Interviewer: What is the target, and where does the binder sit on it?

Designer: It is a nuclear transport factor 2 family protein from Streptomyces. The site is a largely hydrophobic patch of helices and loops, edged with acidic residues. All the structures and binding effects here are computed with a model, not measured.

Interviewer: The target sequence is: MATADRFRAAVDNRDLAALDDLFTDDIRFYSPVKFAPFEGKPLVLGLFGVLLRTFEDFRYIGEYTGAAQTSGDGASAPSAVLLFRARAGGRDIHGIDLLHFDDDGRIKEFTVMVRPQSAVQALGEAVRSGLVADGLLPASADR

The starting design, a 75-residue minibinder, is: SEERERKRKEEQKRLSAQAQKLFARYKKYQRELREAEESGASEEEIRRIERILEQIYKQMKEVWAKFFALYLAAN

Co-folded model of the target and the binder:
């Protein structure tokens, strides 16, 4: 899909401005570590400012396309699953990005799943540390 | 409560407009940086644009921090 191709390019270039063009204003981001989604483009872009520098050796290794129900309202939407490999926090990561697109082809839901459990934990800590470094989380707010 | 959630959504809308303006400025200067590099501008002019981008990014992080505070309060 053209949006998936543009998204992969934005990630490769670490280009937040390109991501701003690809996300809907009300995008929902579902992380692998917390059930509650991050809602809204500015929140999700702040998160991606950390994510783009947290993953090392990031590459997409495959793609499936289709249609699937969204997590928000359950409506069927065009979708893509992008398979990726990376490292974070000293751990090898197997991951998938599940994207749901709106009628204009922009990303309205972004769901990340990661294995194994030790990599999920390491990724969560690395992302939290990055959010603290950017001033987006206080060091003691949640833990 | 529904009242607390409604006030949170109103604040998010206001902050979203602020973020949109900052990001529009960021994209403008990103484009100017590309053009300066392609045209062979001086190191000084390139660093000037880079400093502007750095300052806008700092302001974007300040707005993003407010969104994260709202997220933490709701979750």
């Amino acid at each position: 899909m053209a949006t998936a191709d543009r998204f992969r390019a934005a990630v490769d270039n670490r280009d937040l401005a390109a991501l701003d063009d690809l996300f809907t204003d009300d995008i929902r981001f579902y992380s692998p570590v917390k059930f509650a989604p991050f809602e809204g483009k500015p929140l999700v872009l702040g998160l991606f400012g950390v994510l783009l520098r947290t993953f090392e050796d990031f590459r997409y290794i495959g793609e499936y396309t289709g249609a699937a129900q969204t997590s928000g309202d359950g409506a069927s939407a065009p979708s893509a699953v992008l398979l990726f490999r990376a490292r974070a926090g000293g751990r090898d990561i197997h991951g998938i990005d599940l994207l749901h697109f709106d009628d204009d082809g922009r990303i309205k839901e972004f769901t990340v799943m990661v294995r194994p459990q030790s990599a999920v934990q390491a990724l969560g800590e690395a992302v939290r540390s990055g959010l603290v470094a950017d001033g987006l989380l206080p060091a003691s707010a949640d833990r | 409560s529904e009242e607390r959630e409604r006030k949170r959504k109103e604040e998010q809308k206001r902050l979203s407009a602020q973020a949109q303006k900052l990001f529009a400025r960021y994209k403008k200067y990103q484009r100017e940086l590309r053009e300066a590099e392609e045209s062979g501008a001086s190191e000084e002019e390139i660093r000037r644009i880079e400093r502007i981008l750095e300052q806008i990014y700092k302001q974007m992080k300040e707005v993003w921090a407010k969104f994260f505070a709202l997220y933490l309060a709701a979750n």

How do they meet?

Designer: The binder's first helix lays F23 against target L16, A17, D20 and L45, while its K27 forms salt bridges with target D20 and D21. Its second helix sets W64, F67, F68 and Y71 on the surface around target P42 and L43.

Interviewer: What happens with F67Y and Y71F together?

Designer: The modelled interaction gets much weaker, so the start remains the running best. Originally, binder F67 rests on target P42 and L43, and binder Y71 hydrogen-bonds to the backbone of target A36. The mutant removes that bonding hydroxyl and adds one beside nonpolar residues. Either could hurt, but the mutant cannot be placed reliably, so its contacts are unknown.

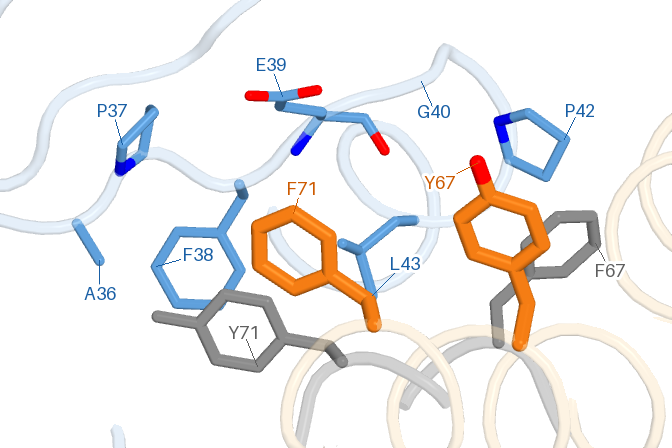
F67Y and Y71F are laid onto the earlier pose near target A36, F38, P42 and L43, with old side chains gray, new ones orange and target residues blue. Here and below, any dashes link polar atoms that lie close in one sampled model; the text follows the consensus of the predictions, so the two can differ.

Interviewer: And K27R with Y57H?

Designer: Predicted affinity decreases sharply, and both are dropped. Binder R27 keeps the salt bridges to target D20 and D21 but loses lysine's packing against A17 and D20. On the second helix, binder H57 only grazes target L16, where tyrosine sat snugly. Looser packing may explain the loss, though neither substitution can be blamed alone.

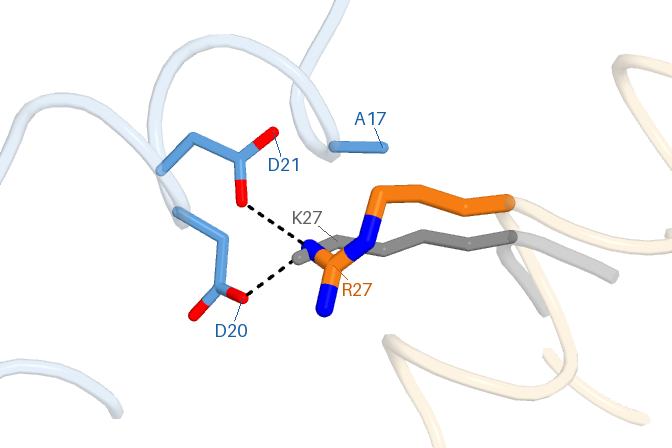
K27R is shown with target A17, D20 and D21.

Interviewer: What about N75H, at the binder's tail?

Designer: It is predicted to be harmless, with no gain, and is not kept. Asparagine and histidine both just brush target A36, so this loop position seems to contribute little.

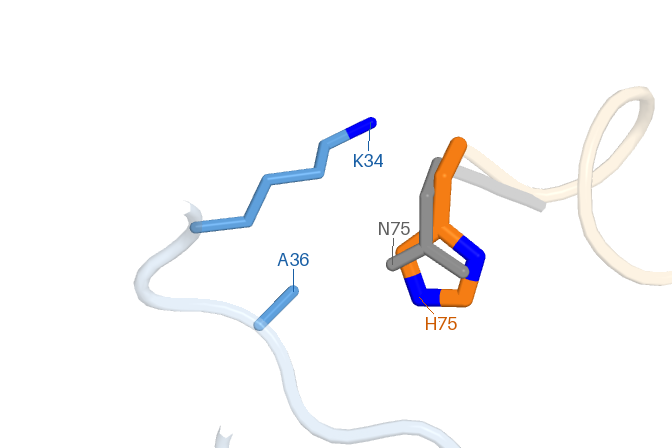
N75H is shown with target K34 and A36.

Interviewer: How does K27G fare?

Designer: It is predicted to be very harmful, so lysine stays. Glycine has no side chain to pair with target D20 and D21, and it hardly reaches A17. Binder A19 and A65 also lose their packing. The missing salt bridges probably matter, and glycine may loosen the helix too.

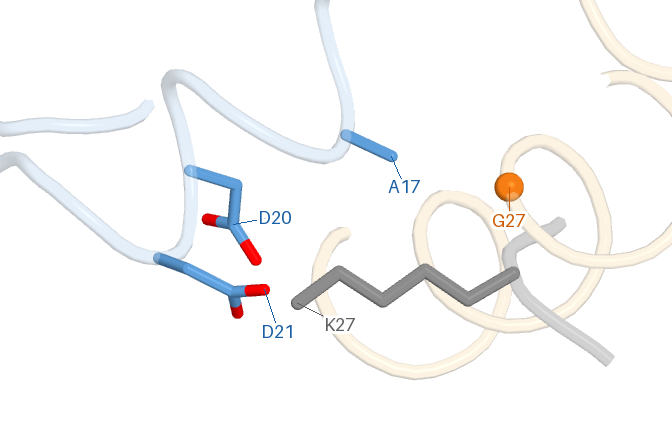
K27G is shown with target A17, D20 and D21.

Interviewer: What does F23M do, one turn earlier?

Designer: Predicted affinity increases, and this mutant becomes the running best. Binder M23 keeps the contacts with target A17 and D20 but gives up L16 and L45. Elsewhere, binder Y26 gains packing on target A17 and binder K61 a salt bridge to target D134, although binder W64 loses its hydrogen bond to the backbone of target P42. Flexible methionine may let the helices settle better, but these mixed changes do not establish why.

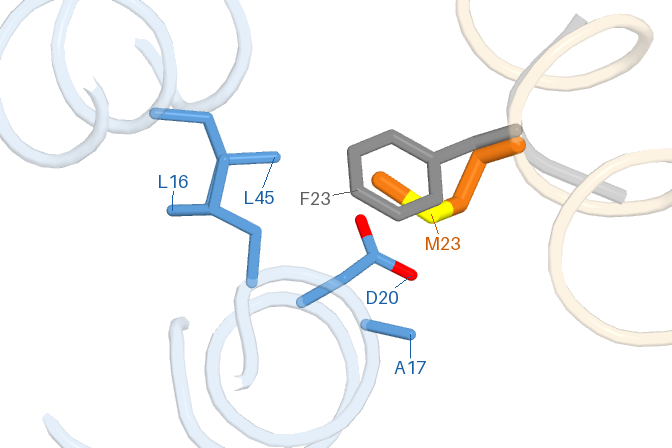
F23M is shown with target L16, A17, D20 and L45.

Interviewer: With M23 in place, what about R34K?

Designer: The modelled interaction is essentially unchanged, and arginine stays. Both side chains are positive, and neither makes lasting contact with the target from this part of the first helix.

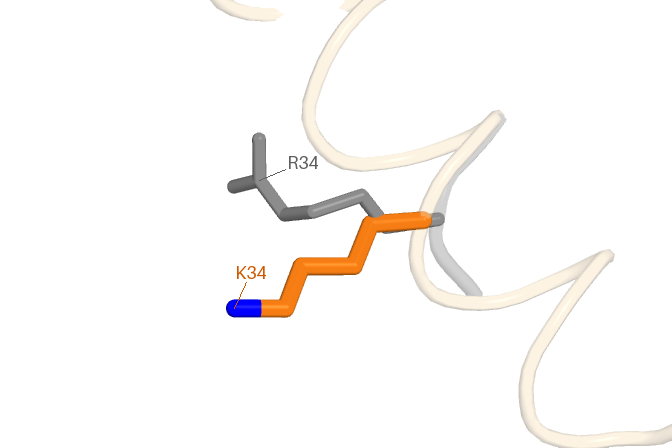
R34K is shown with no target residue close enough to draw.

Interviewer: And F67M with F68Y?

Designer: Together they are predicted to be harmful, and neither is kept. Binder M67 rests on target P42, as phenylalanine did. Binder Y68 adds hydrogen bonds to the backbone of target L43 and L47 but loses contact with G46. Burying a hydroxyl among leucines may cost more than those bonds repay, though the methionine could also be responsible.

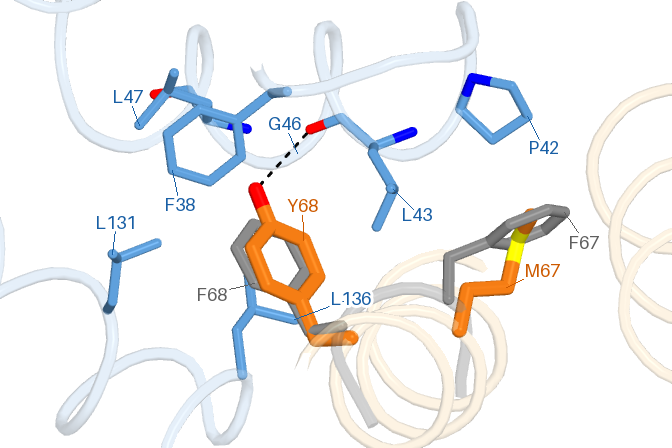
F67M and F68Y are shown with target F38, P42, L43, G46, L47, L131 and L136.

Interviewer: What comes of Y26W?

Designer: Predicted affinity stays about level, so tyrosine remains. On the first helix, binder Y26 leans on target A17, whereas the larger tryptophan only skims it. Binder W64 regains its backbone hydrogen bond while binder K61 loses its salt bridge, among other shifts that may cancel out.

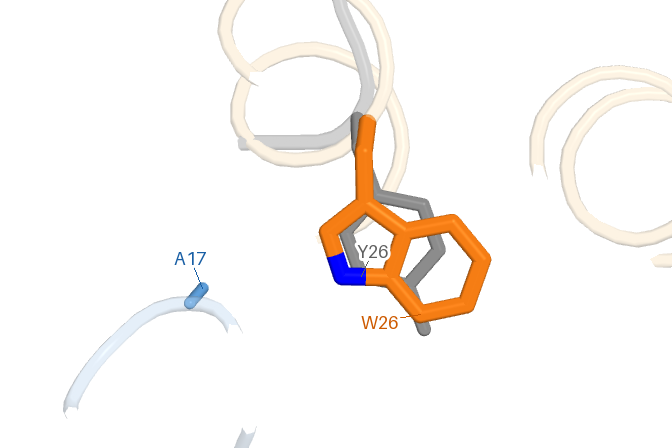
Y26W is shown beside target A17.

Interviewer: How about S16N with F67L?

Designer: The modelled interaction gets stronger, and both join M23 in the running best. On the first helix, binder N16 reaches target P42, where serine had no lasting contact. On the second, binder L67 covers target P42 and L43, where phenylalanine in the previous running best covered only P42. Binder Q12 and W64 gain hydrogen bonds to the backbone of target E39 and P42 respectively, while binder Y26, Q30 and K61 lose interactions. A closer fit around target P42 seems likely, but the credit belongs to the pair.

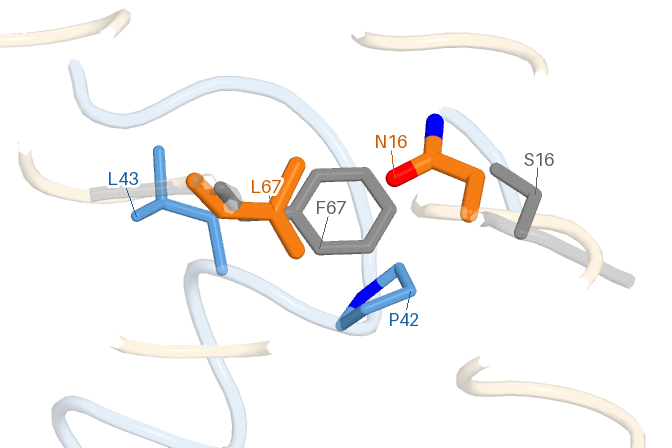
S16N and F67L are shown with target P42 and L43.

Interviewer: What happens with F68P?

Designer: There is a large decrease in predicted affinity, and phenylalanine stays. Binder F68 nestles among target F38, L43, G46, L47, L131 and L136, and proline holds on to none of them. Binder Y71 also loses its hydrogen bond to target A36. Proline probably both empties the hydrophobic pocket and disturbs the helix, since it lacks a backbone amide hydrogen.

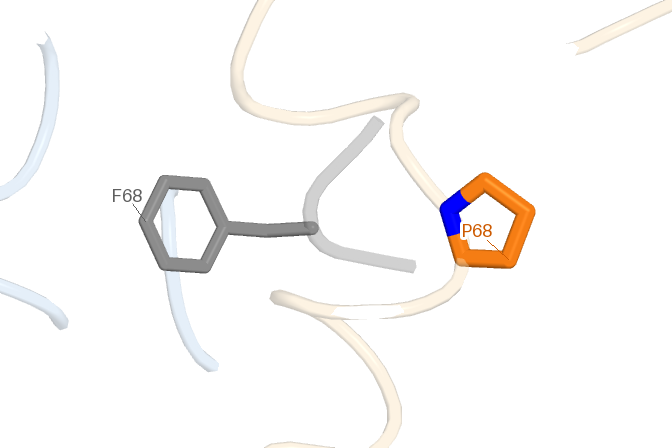
F68P is shown with the old binder laid onto the new pose and no target residue close enough to draw.

Interviewer: And M23Q?

Designer: This substitution is predicted to be harmful and is dropped. Binder Q23 still meets target D20 but loses methionine's contact with A17, and binder Y57 comes away from target L16. Glutamine is similar in length to methionine, so its polar amide is the likely mismatch with this partly nonpolar surface.

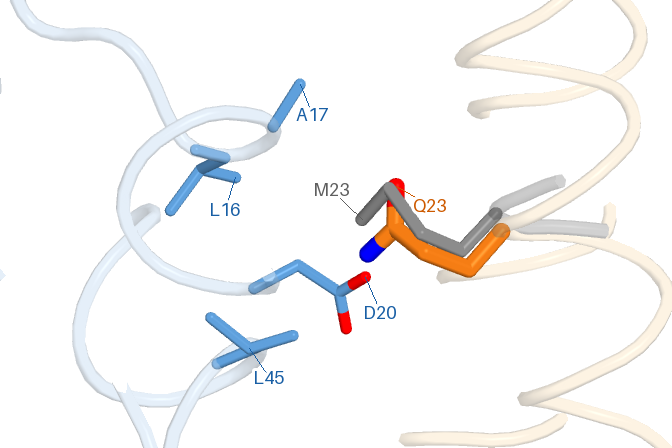
M23Q is shown with target L16, A17, D20 and L45.

Interviewer: What do N16A and L67E do together?

Designer: They make the modelled interaction weaker, so the running best stands. Binder A16 still touches target P42, while binder E67 keeps that proline but loses target L43. A charged carboxylate plausibly suits this hydrophobic spot less than leucine does, although the alanine's share cannot be separated out.

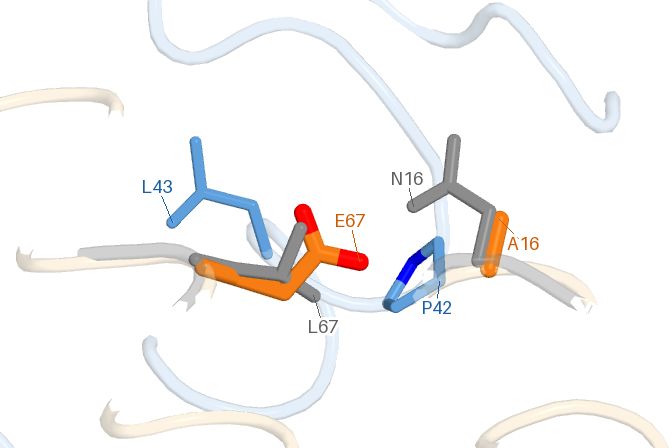
N16A and L67E are shown with target P42 and L43.

Interviewer: What about K61R, on the second helix?

Designer: Predicted affinity hardly moves, and lysine is retained. Arginine lies against target D134 just as lysine does, preserving a long, positive side chain beside an acidic one.

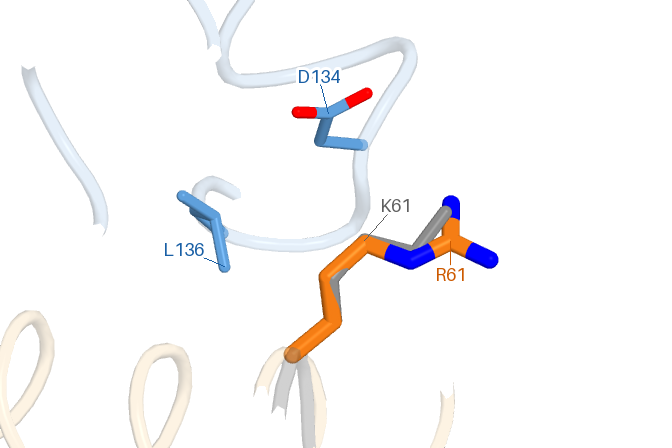
K61R is shown with target D134 and L136.

Interviewer: How does L72V turn out?

Designer: It is predicted to be neutral and is not carried forward. Near the end of the second helix, binder L72 rests against target L137, which the shorter valine scarcely reaches. That contact appears to matter little.

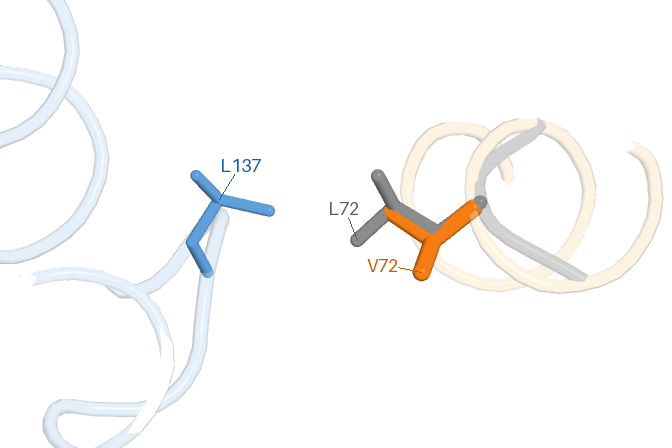
L72V is shown beside target L137.

Interviewer: And K61Y?

Designer: Predicted affinity decreases, so the mutant is set aside. Tyrosine keeps the contact with target D134, adds a hydrogen bond to it and also leans on L136. Those added contacts do not explain the outcome, but the loss of positive charge near the aspartate might.

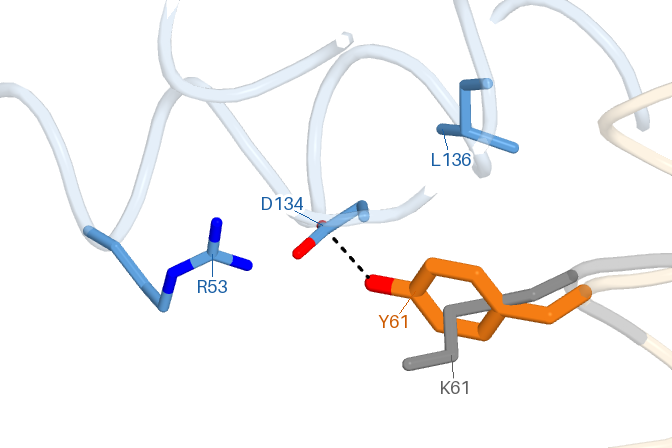
K61Y is shown with target R53, D134 and L136.

Interviewer: What does K61D do there?

Designer: The modelled interaction gets weaker, and lysine again stays. Aspartate makes only glancing contact with target D134 and L136, and binder F68 loses its hold on that leucine. Like charges probably repel here. With arginine tolerated and tyrosine disfavored, the position appears to prefer a positive charge.

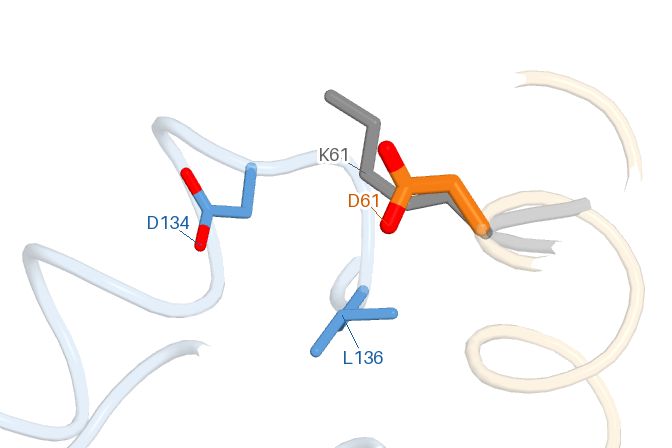
K61D is shown with target D134 and L136.

Interviewer: What is the effect of W64F?

Designer: It is predicted to be severely harmful, so tryptophan remains. Binder W64 lies across target P42, L45 and G46 and hydrogen-bonds to the proline's backbone. Phenylalanine has no ring nitrogen to donate that bond, and it touches target P42 and L136 instead. The whole binder shifts, taking its M23 off target A17 and D20. Tryptophan's broad ring may help set the pose, since the hydrogen bond was also lost with F23M, which was predicted to be helpful.

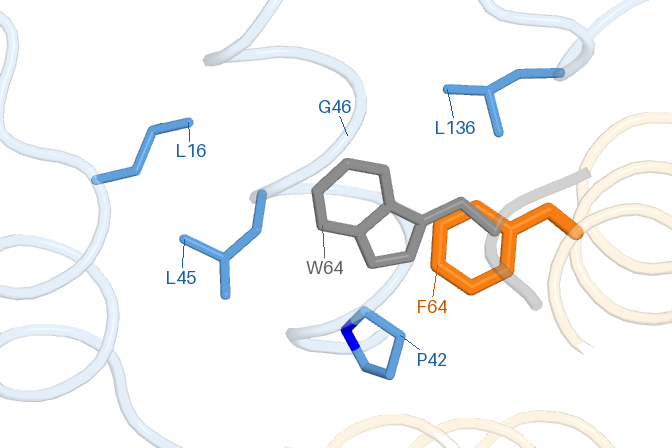
W64F is shown with target L16, P42, L45, G46 and L136.

Interviewer: And F68W?

Designer: Predicted affinity decreases, and the substitution is not kept. Tryptophan retains most of phenylalanine's pocket contacts and hydrogen-bonds to the backbone of target L43, but it loses G46. Binder Q12 and W64 lose their hydrogen bonds to the target backbone, and binder L67 leaves target L43. The bulkier ring seems to fit at its neighbors' expense.

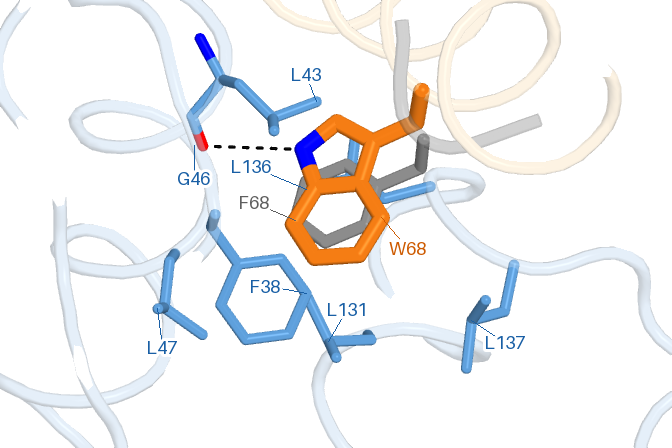
F68W is shown with target F38, L43, G46, L47, L131 and L136.

Interviewer: What about N75L?

Designer: The modelled interaction is about the same, so asparagine stays. In the running best, binder N75 rests on target A36, while leucine only brushes target K34 and A36. As with histidine, the tail seems indifferent.

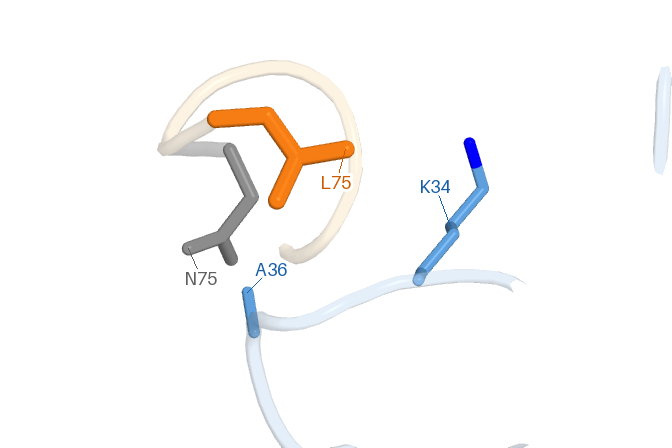
N75L is shown with target K34 and A36.

Interviewer: Which design is best overall?

Designer: The one carrying F23M, S16N and F67L. Its predicted affinity is far higher than the starting design's, and its interface is modelled with confidence.

Its sequence is: SEERERKRKEEQKRLNAQAQKLMARYKKYQRELREAEESGASEEEIRRIERILEQIYKQMKEVWAKLFALYLAAN

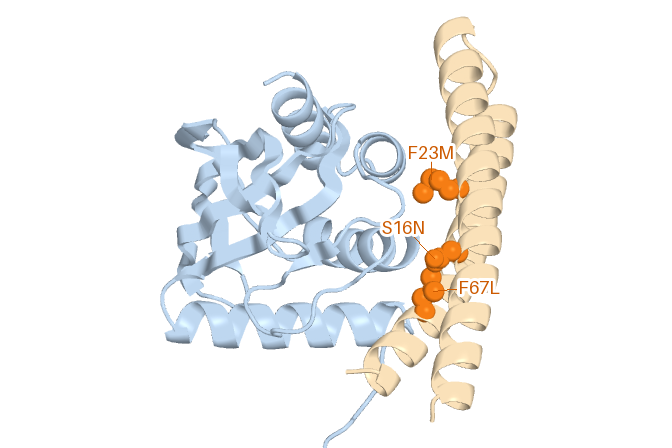
The final complex shows the target in pale blue and the binder in pale orange, with S16N, F23M and F67L as orange spheres.

Interviewer: So what does this target want from a binder?

Designer: The predictions favor an aromatic core on the second helix, with binder W64 across target P42, L45 and G46, and binder F68 in the leucine-rich pocket. Beside these, they favor binder N16 and L67 as a pair around target P42. Binder Y71 is probably worth keeping for its backbone hydrogen bond, though it is never changed alone. At binder position 23, flexible, nonpolar methionine is preferred to phenylalanine or glutamine.

At the acidic edges, the predictions favor long, positive side chains: binder K27 by target D20 and D21, and lysine or arginine at binder position 61 by target D134. Binder positions 26, 34, 72 and 75 tolerate the substitutions tried.

They argue against glycine at binder position 27, tyrosine or aspartate at 61, a smaller ring at 64, and proline or a bulkier ring at 68. An extra hydrogen bond is no assurance of higher predicted affinity when it comes at the cost of fit or complementary charge.